Substitutions in a nanobody directed at a bacterial YgiT-type zinc finger protein

Target sequence: MPKKTKSSKPAACGSCGGTDLVRRITTYPVMLTGDLEGRQIDVGRVALHQCRACGHMMPTPAGQAKVDRLVERGIELFRDLGGPRPPAGA

Starting nanobody (VHH), numbered sequentially rather than by an antibody scheme: QVQLQESGGGLVQPGGSLRLSCAASGDVSRLYATGWYRQSPGKQRELVATITTEGMKLHVYSVKGRFTISRENAKNAWYLQMNSLKPEDTGVYYCHALSYSGAHSWGQGTQVTVSS

Predicted starting complex, target first:
Amino acid sequence: MPKKTKSSKPAACGSCGGTDLVRRITTYPVMLTGDLEGRQIDVGRVALHQCRACGHMMPTPAGQAKVDRLVERGIELFRDLGGPRPPAGA
Amino acid sequence: QVQLQESGGGLVQPGGSLRLSCAASGDVSRLYATGWYRQSPGKQRELVATITTEGMKLHVYSVKGRFTISRENAKNAWYLQMNSLKPEDTGVYYCHALSYSGAHSWGQGTQVTVSS
Repeated sequence: MPKKTKSSKPAACGSCGGTDLVRRITTYPVMLTGDLEGRQIDVGRVALHQCRACGHMMPTPAGQAKVDRLVERGIELFRDLGGPRPPAGA
Repeated sequence: QVQLQESGGGLVQPGGSLRLSCAASGDVSRLYATGWYRQSPGKQRELVATITTEGMKLHVYSVKGRFTISRENAKNAWYLQMNSLKPEDTGVYYCHALSYSGAHSWGQGTQVTVSS
């Protein structure tokens, strides 16, 4: 009986196929592309499974929802903060 | 109104470290994004790193692994730990805050000079 809980564990690493997976709560980095190339968003405290063999990170469903939401907000914020800015006291 | 004051800048040799601090005072209850910009000679002011109340960090890739932003909500303060400094990091560093209302606040700037 498949169990859908708050921390579903995959059977194997999606990148290398290894089975030595560890549950972690850690920073998940997202590198931006296109007009935001060269910028990165770090989403803190993401629940995920990490492969010990290759380091690949696989967020849990709840972790992925957090990542998706915060990356969307971070992209909007980068465009607001990264554009031309009025100088302080100009 | 929010007032911001930087500290911790200075002269350092390549490979060295500095820790910048920003203290906020005034109406600090609504600060959403808090961070650091820098301006090198002859360049526009650019975002270096920012951290939000949710703990999301935004930064330029050129400082990845070398600079770490952190925030102390209880003290209304945020920090930029700068390691492995390079001459290219030389510039004036400004602390910055964005409120939930969309208002921006800026510090007066602190000089960071990386030179032998």

All structures and effects come from comparing computer-predicted complexes, and none is measured.

Step 1. p.Leu98Gly removes a CDR3 side chain that only grazes target Leu77 and Leu81. This is expected to reduce affinity relative to the starting design, which remains the current lead. The variant cannot be placed reliably on the target. Such light contacts explain little, but glycine may loosen the loop.

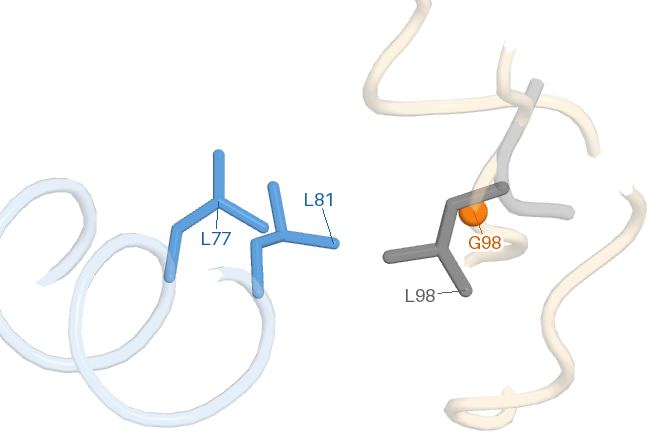
p.Leu98Gly beside target Leu77 and Leu81, with the old side chain gray, the new one orange and target residues blue. Throughout, dashed lines are the polar contacts of just the one model drawn; the text goes by what most predictions agree on, which may be fewer bonds.

Step 2. p.Leu58Trp/p.His59Tyr alters CDR2, where Leu58 rests against target Ile41, Leu77 and Phe78, and His59 hydrogen-bonds to target Gln40 and Asp42. Reduced affinity is expected, and the pair is dropped. No dependable binding arrangement emerges. Tryptophan may be too large for the hydrophobic site, although the tyrosine could also contribute.

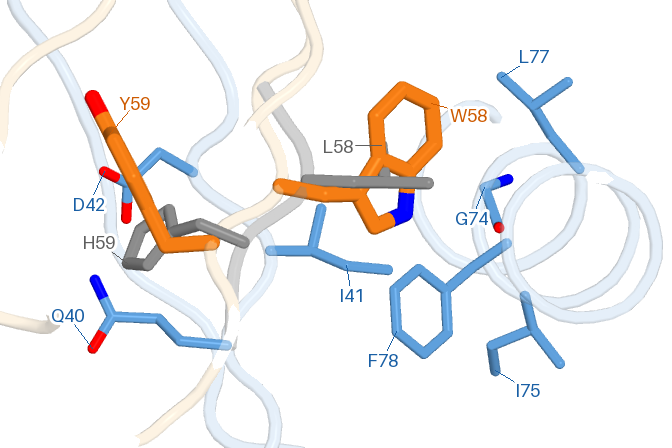
p.Leu58Trp/p.His59Tyr with nearby target residues, including Gln40, Ile41, Asp42, Leu77 and Phe78.

Step 3. In CDR1, p.Tyr32Met/p.Ala33Gly replaces a tyrosine hydrogen-bonded to target Arg73 and an alanine touching target Leu77. The pair is expected to reduce affinity and is not kept. The variant's position on the target is uncertain. Loss of the hydroxyl, the methyl or both could be responsible.

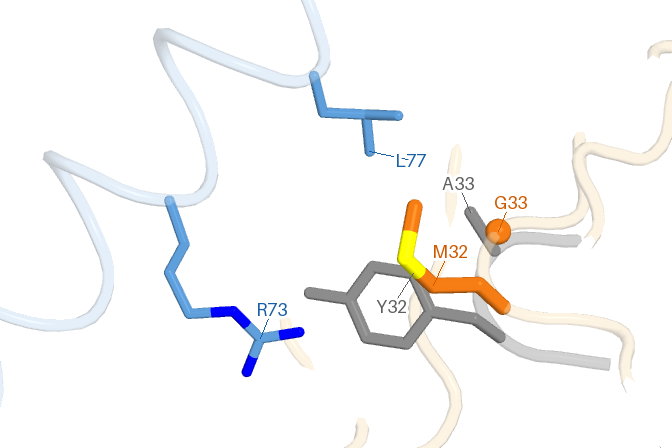
p.Tyr32Met/p.Ala33Gly with target Arg73 and Leu77.

Step 4. p.Lys57Val changes a CDR2 residue whose backbone hydrogen-bonds to that of target Asp42. It is expected to enhance affinity, and the variant becomes the current lead. The backbone bond persists, and binder Leu98 settles against target Leu81. Valine favors extended conformations, so it may steady the pairing of CDR2 with the target strand.

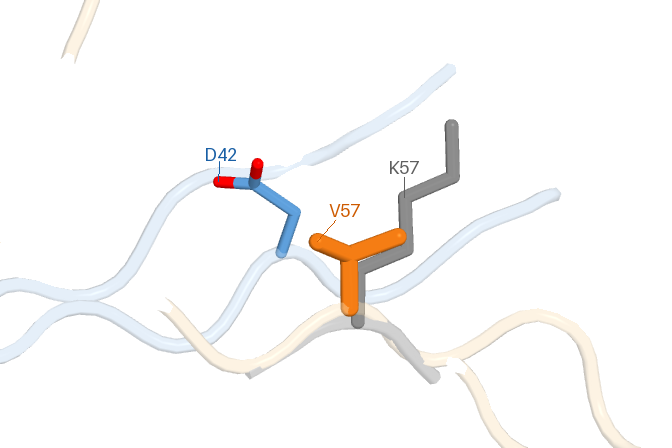
p.Lys57Val beside target Asp42.

Step 5. p.Ala33Ser/p.Gly55Asp modifies the CDR1 alanine against target Leu77 and a CDR2 glycine that skims target Asp42. A large enhancement of affinity is expected, and both substitutions join Val57 in the current lead. Ser33 contacts the target only faintly, and binder Leu98 eases away from target Leu81. Asp55, however, forms a backbone hydrogen bond with target Gly44 and salt bridges with target Arg45 and Lys66. Charge complementarity is the likely reason, though this step cannot separate the two substitutions.

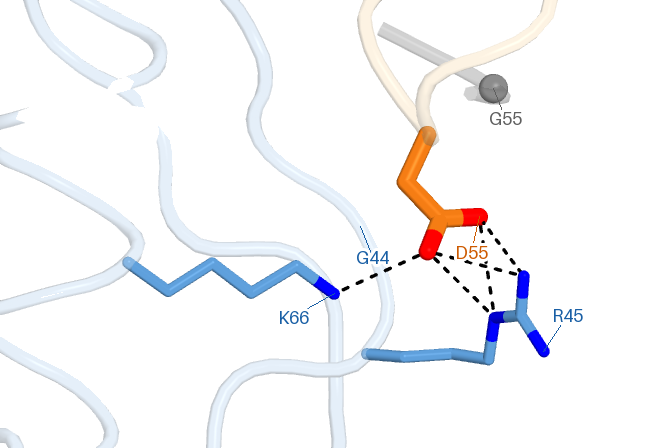
p.Gly55Asp with target Gly44, Arg45 and Lys66.

Step 6. p.Ser33Arg/p.His104Phe involves two light contacts: Ser33 with target Leu77 and Leu81, and CDR3 His104 with target Asp80, Leu81 and Arg85. The pair is expected to reduce affinity sharply and is discarded. Neither new side chain gains a firm contact. Binder Tyr37 loses its hydrogen bond to the target Leu81 backbone, and binder Leu58 leaves target Ile41. A long, charged arginine may fit poorly beside the leucines, but its effect is not isolated.

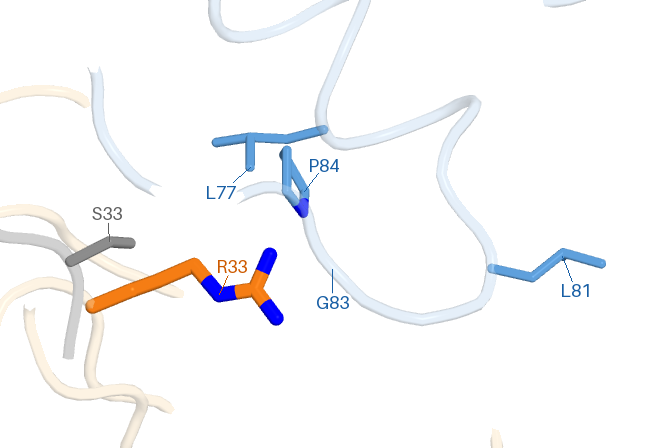
p.Ser33Arg with target Leu77, Leu81, Gly83 and Pro84.

Step 7. p.Met56Asn/p.Val57Asn replaces the CDR2 methionine lying across target Ile41, Leu70, Arg73 and Gly74, and the valine paired with target Asp42. Affinity is expected to fall greatly, so the current lead stands. The nanobody shifts, and its His59 loses hydrogen bonds to target Gln40 and Asp42. Asn57 keeps the backbone pairing, but Asn56 reaches only target Leu70. A short polar side chain probably cannot cover this largely hydrophobic patch.

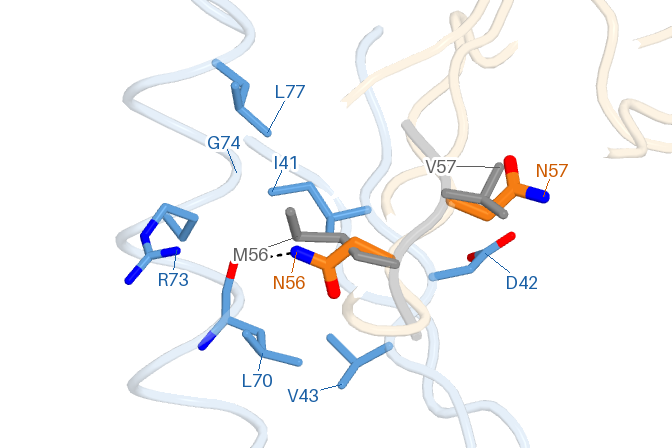
p.Met56Asn/p.Val57Asn with target residues including Ile41, Asp42, Leu70, Arg73 and Gly74.

Step 8. p.Arg30Ser/p.Ala103Arg changes CDR1 and CDR3 residues that have no lasting target contact. Affinity is expected to stay about the same, and the pair is not adopted. Neither replacement engages the target. Framework contacts from binder Arg45 to target Pro87 and binder Trp106 to target Ala88 disappear, which suggests that they contribute little.

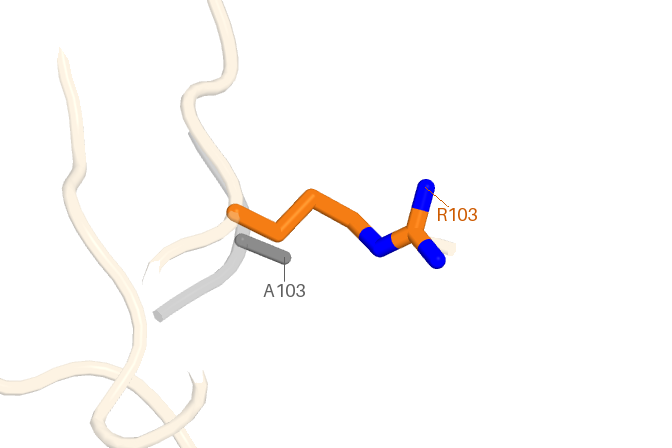
p.Ala103Arg, with no target residue close enough to be drawn.

Step 9. p.Tyr32Asp/p.Asp55Gln replaces Tyr32, now only brushing target Arg73 and Leu77, and the aspartate bridging target Arg45 and Lys66. The expected result is a large reduction in affinity, and the current lead is retained. Asp32 forms a salt bridge with target Arg73, but binder Glu54 loses its own to that residue. Neutral Gln55 keeps none of the aspartate's bonds. The new charge pair seems to be poor compensation for those lost.

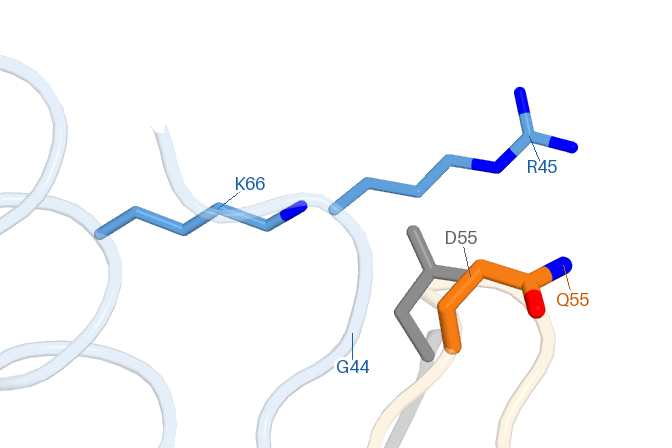
p.Asp55Gln with target Gly44, Arg45 and Lys66.

Step 10. p.Asp55Leu changes only the aspartate that engages target Gly44, Arg45 and Lys66. It is expected to reduce affinity greatly and is set aside. Leucine leans on target Arg45 but makes neither the salt bridges nor the backbone hydrogen bond. Because the two side chains are similar in size, the carboxylate is probably what this basic site rewards.

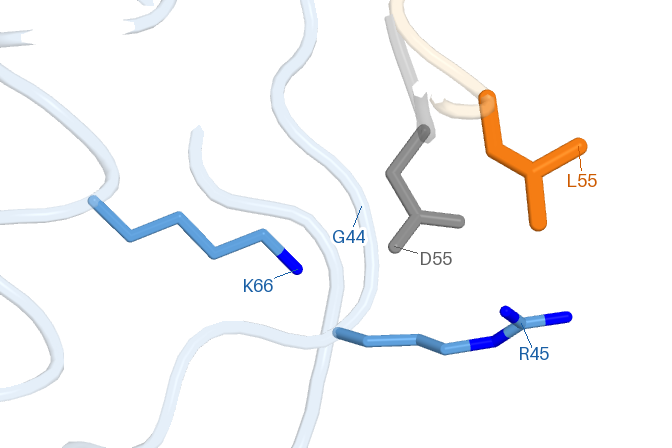
p.Asp55Leu with target Gly44, Arg45 and Lys66.

Step 11. p.Leu98Phe enlarges the CDR3 residue loosely touching target Leu77, Asp80 and Leu81. No appreciable change in affinity is expected, and Leu98 stays. The ring sits against all three residues, and binder Ser33 and His104 also make closer contact, while the contacts with target Pro87 and Ala88 lapse. Together with step 1, this suggests that a hydrophobic side chain helps here but extra bulk adds little.

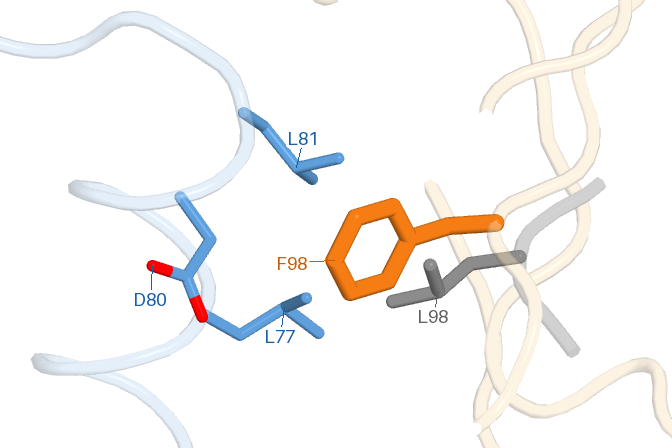
p.Leu98Phe with target Leu77, Asp80 and Leu81.

Step 12. p.Ser33Ala/p.His59Glu reverts the serine near target Leu77 and Leu81 and replaces the histidine bonded to target Gln40 and Asp42. The pair is expected to leave affinity essentially unchanged and is not carried forward. Ala33 grazes target Leu77. Glu59 preserves the hydrogen bonds to target Gln40 but places a like charge near target Asp42, and binder Leu58 loses contact with target Ile41. Unless the effects cancel, serine is dispensable, which points to Asp55 as the main contributor in step 5.

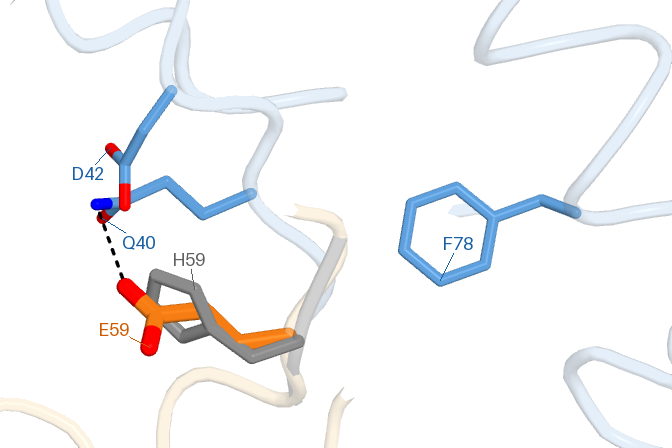
p.His59Glu with target Gln40, Asp42 and Phe78.

Step 13. p.Tyr32Phe removes the hydroxyl from the CDR1 ring lightly touching target Arg73 and Leu77. This substitution is expected to reduce affinity, so tyrosine is kept. Phe32 rests against target Leu77, and the contacts with target Pro87 and Ala88 lapse, as they do without penalty in step 8. The contacts therefore offer no clear explanation, although the hydroxyl may suit the neighboring arginine.

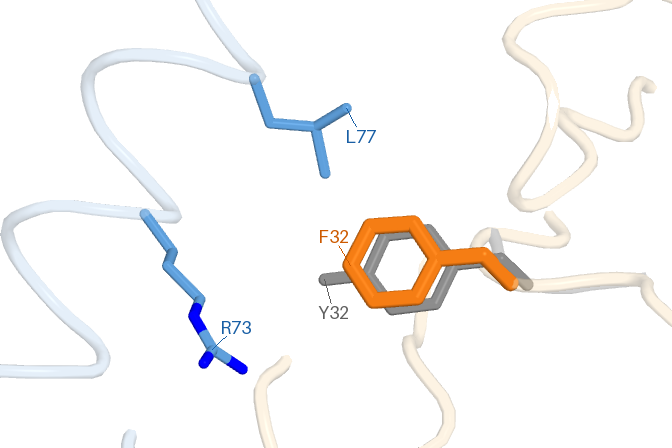
p.Tyr32Phe with target Arg73 and Leu77.

Step 14. p.Thr52Tyr/p.Asp55Ala alters a CDR2 threonine at the edge of target Leu77 and the aspartate bonded to target Gly44, Arg45 and Lys66. Greatly reduced affinity is expected, and neither substitution is kept. The prediction yields no trustworthy complex. Loss of the carboxylate could suffice, given step 10, but the bulky tyrosine may also crowd the target helix.

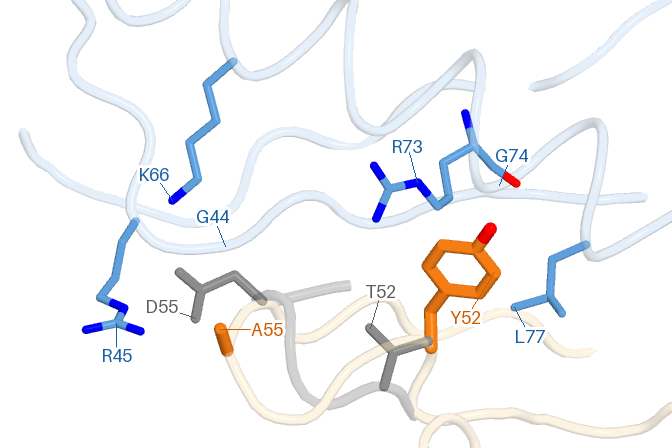
p.Thr52Tyr/p.Asp55Ala laid onto the earlier design's pose, with target Gly44, Arg45, Lys66, Arg73, Gly74 and Leu77.

Step 15. p.Ser33Ile replaces the CDR1 serine in faint contact with target Leu77 and Leu81. Affinity is expected to drop steeply, leaving the current lead in place. Ile33 presses against target Leu77, and binder Arg45 trades target Pro87 for target Arg85. Although isoleucine matches the leucines chemically, its branched bulk may disturb the fit, consistent with the arginine-containing variant in step 6.

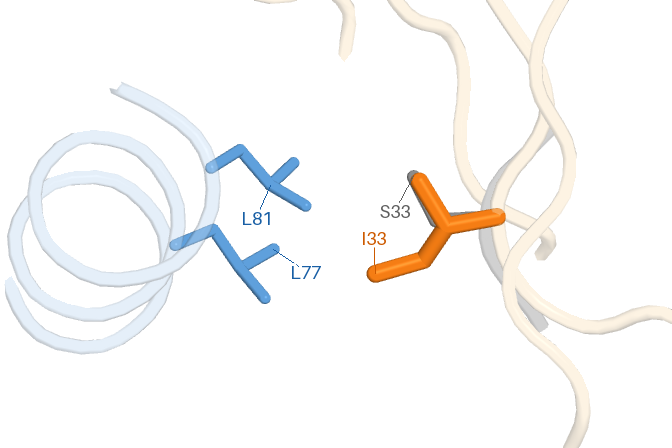
p.Ser33Ile with target Leu77 and Leu81.

Step 16. p.Leu58Phe changes the CDR2 leucine nestled among target Ile41, Gly74, Leu77 and Phe78. It is expected to reduce affinity by a large margin and is not retained. The ring contacts target Arg39, Ile41 and Phe78 but no longer the helical Gly74 and Leu77. Binder Glu54 and Met56 also lose contacts with that helix. With step 2, this suggests that the space between strand and helix fits leucine better than an aromatic ring.

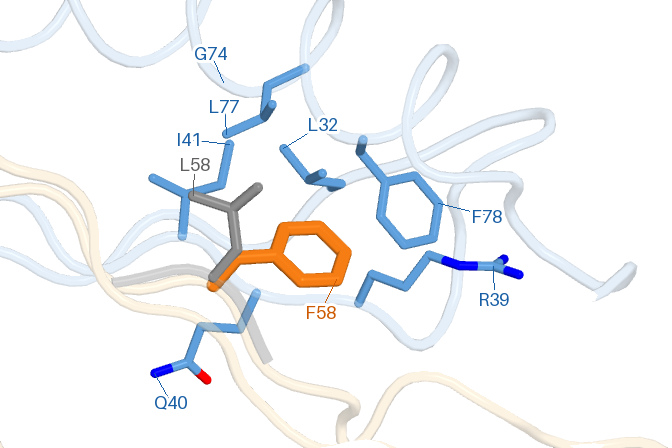
p.Leu58Phe with target residues including Arg39, Ile41, Gly74, Leu77 and Phe78.

Step 17. p.Met56Val/p.His96Val replaces the methionine spanning target Ile41, Leu70, Arg73 and Gly74, and a CDR3 histidine just reaching target Leu81. A large reduction in affinity is expected, and the current lead is unchanged. Val56 touches only target Leu70, Val96 makes no consistent contact, and binder Leu58 separates from target Ile41. Both this variant and that of step 7 shorten residue 56, so reach may matter as well as hydrophobicity, although neither isolates it.

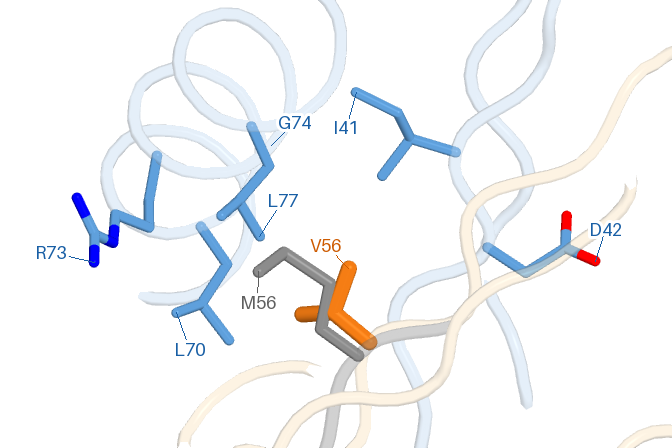
p.Met56Val with target residues including Ile41, Leu70, Arg73 and Gly74.

The best design overall is that of step 5, p.Ala33Ser/p.Gly55Asp/p.Lys57Val. It is expected to bind far more strongly than the starting nanobody, and its interface is predicted with moderate confidence.

Final sequence: QVQLQESGGGLVQPGGSLRLSCAASGDVSRLYSTGWYRQSPGKQRELVATITTEDMVLHVYSVKGRFTISRENAKNAWYLQMNSLKPEDTGVYYCHALSYSGAHSWGQGTQVTVSS

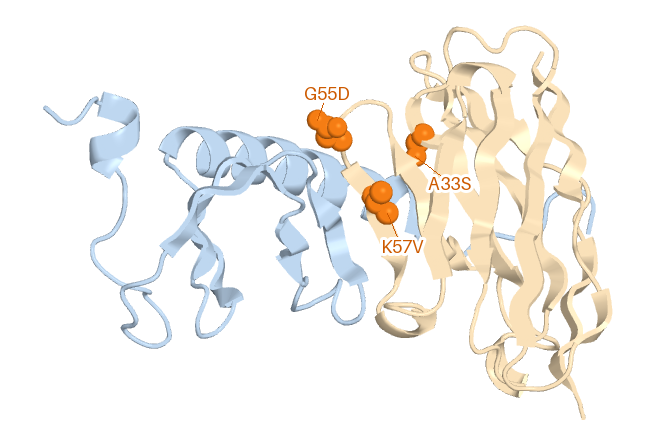
The final complex, with the target pale blue, the binder pale orange and side chains that differ from the start shown as orange spheres.

Against this target, the predictions favor an interface carried by CDR2. The backbone of binder residues 55, 57, 59 and 61 pairs with target Gly44, Asp42, Gln40 and Gly38, respectively, and valine is preferred to lysine at 57. Binder Asp55 supplies a negative charge for target Arg45 and Lys66, and binder Glu54 another for target Arg73. A long, flexible Met56 and an aliphatic Leu58 fill the hydrophobic surface between target Ile41 and the helix bearing Leu70 to Phe78. Around this core, the predictions favor tyrosine at binder position 32, serine or alanine at 33, and leucine or phenylalanine at 98. They disfavor an uncharged residue at 55, aromatic rings at 58, bulk at 33, glycine at 98 and, less certainly, short side chains at 56.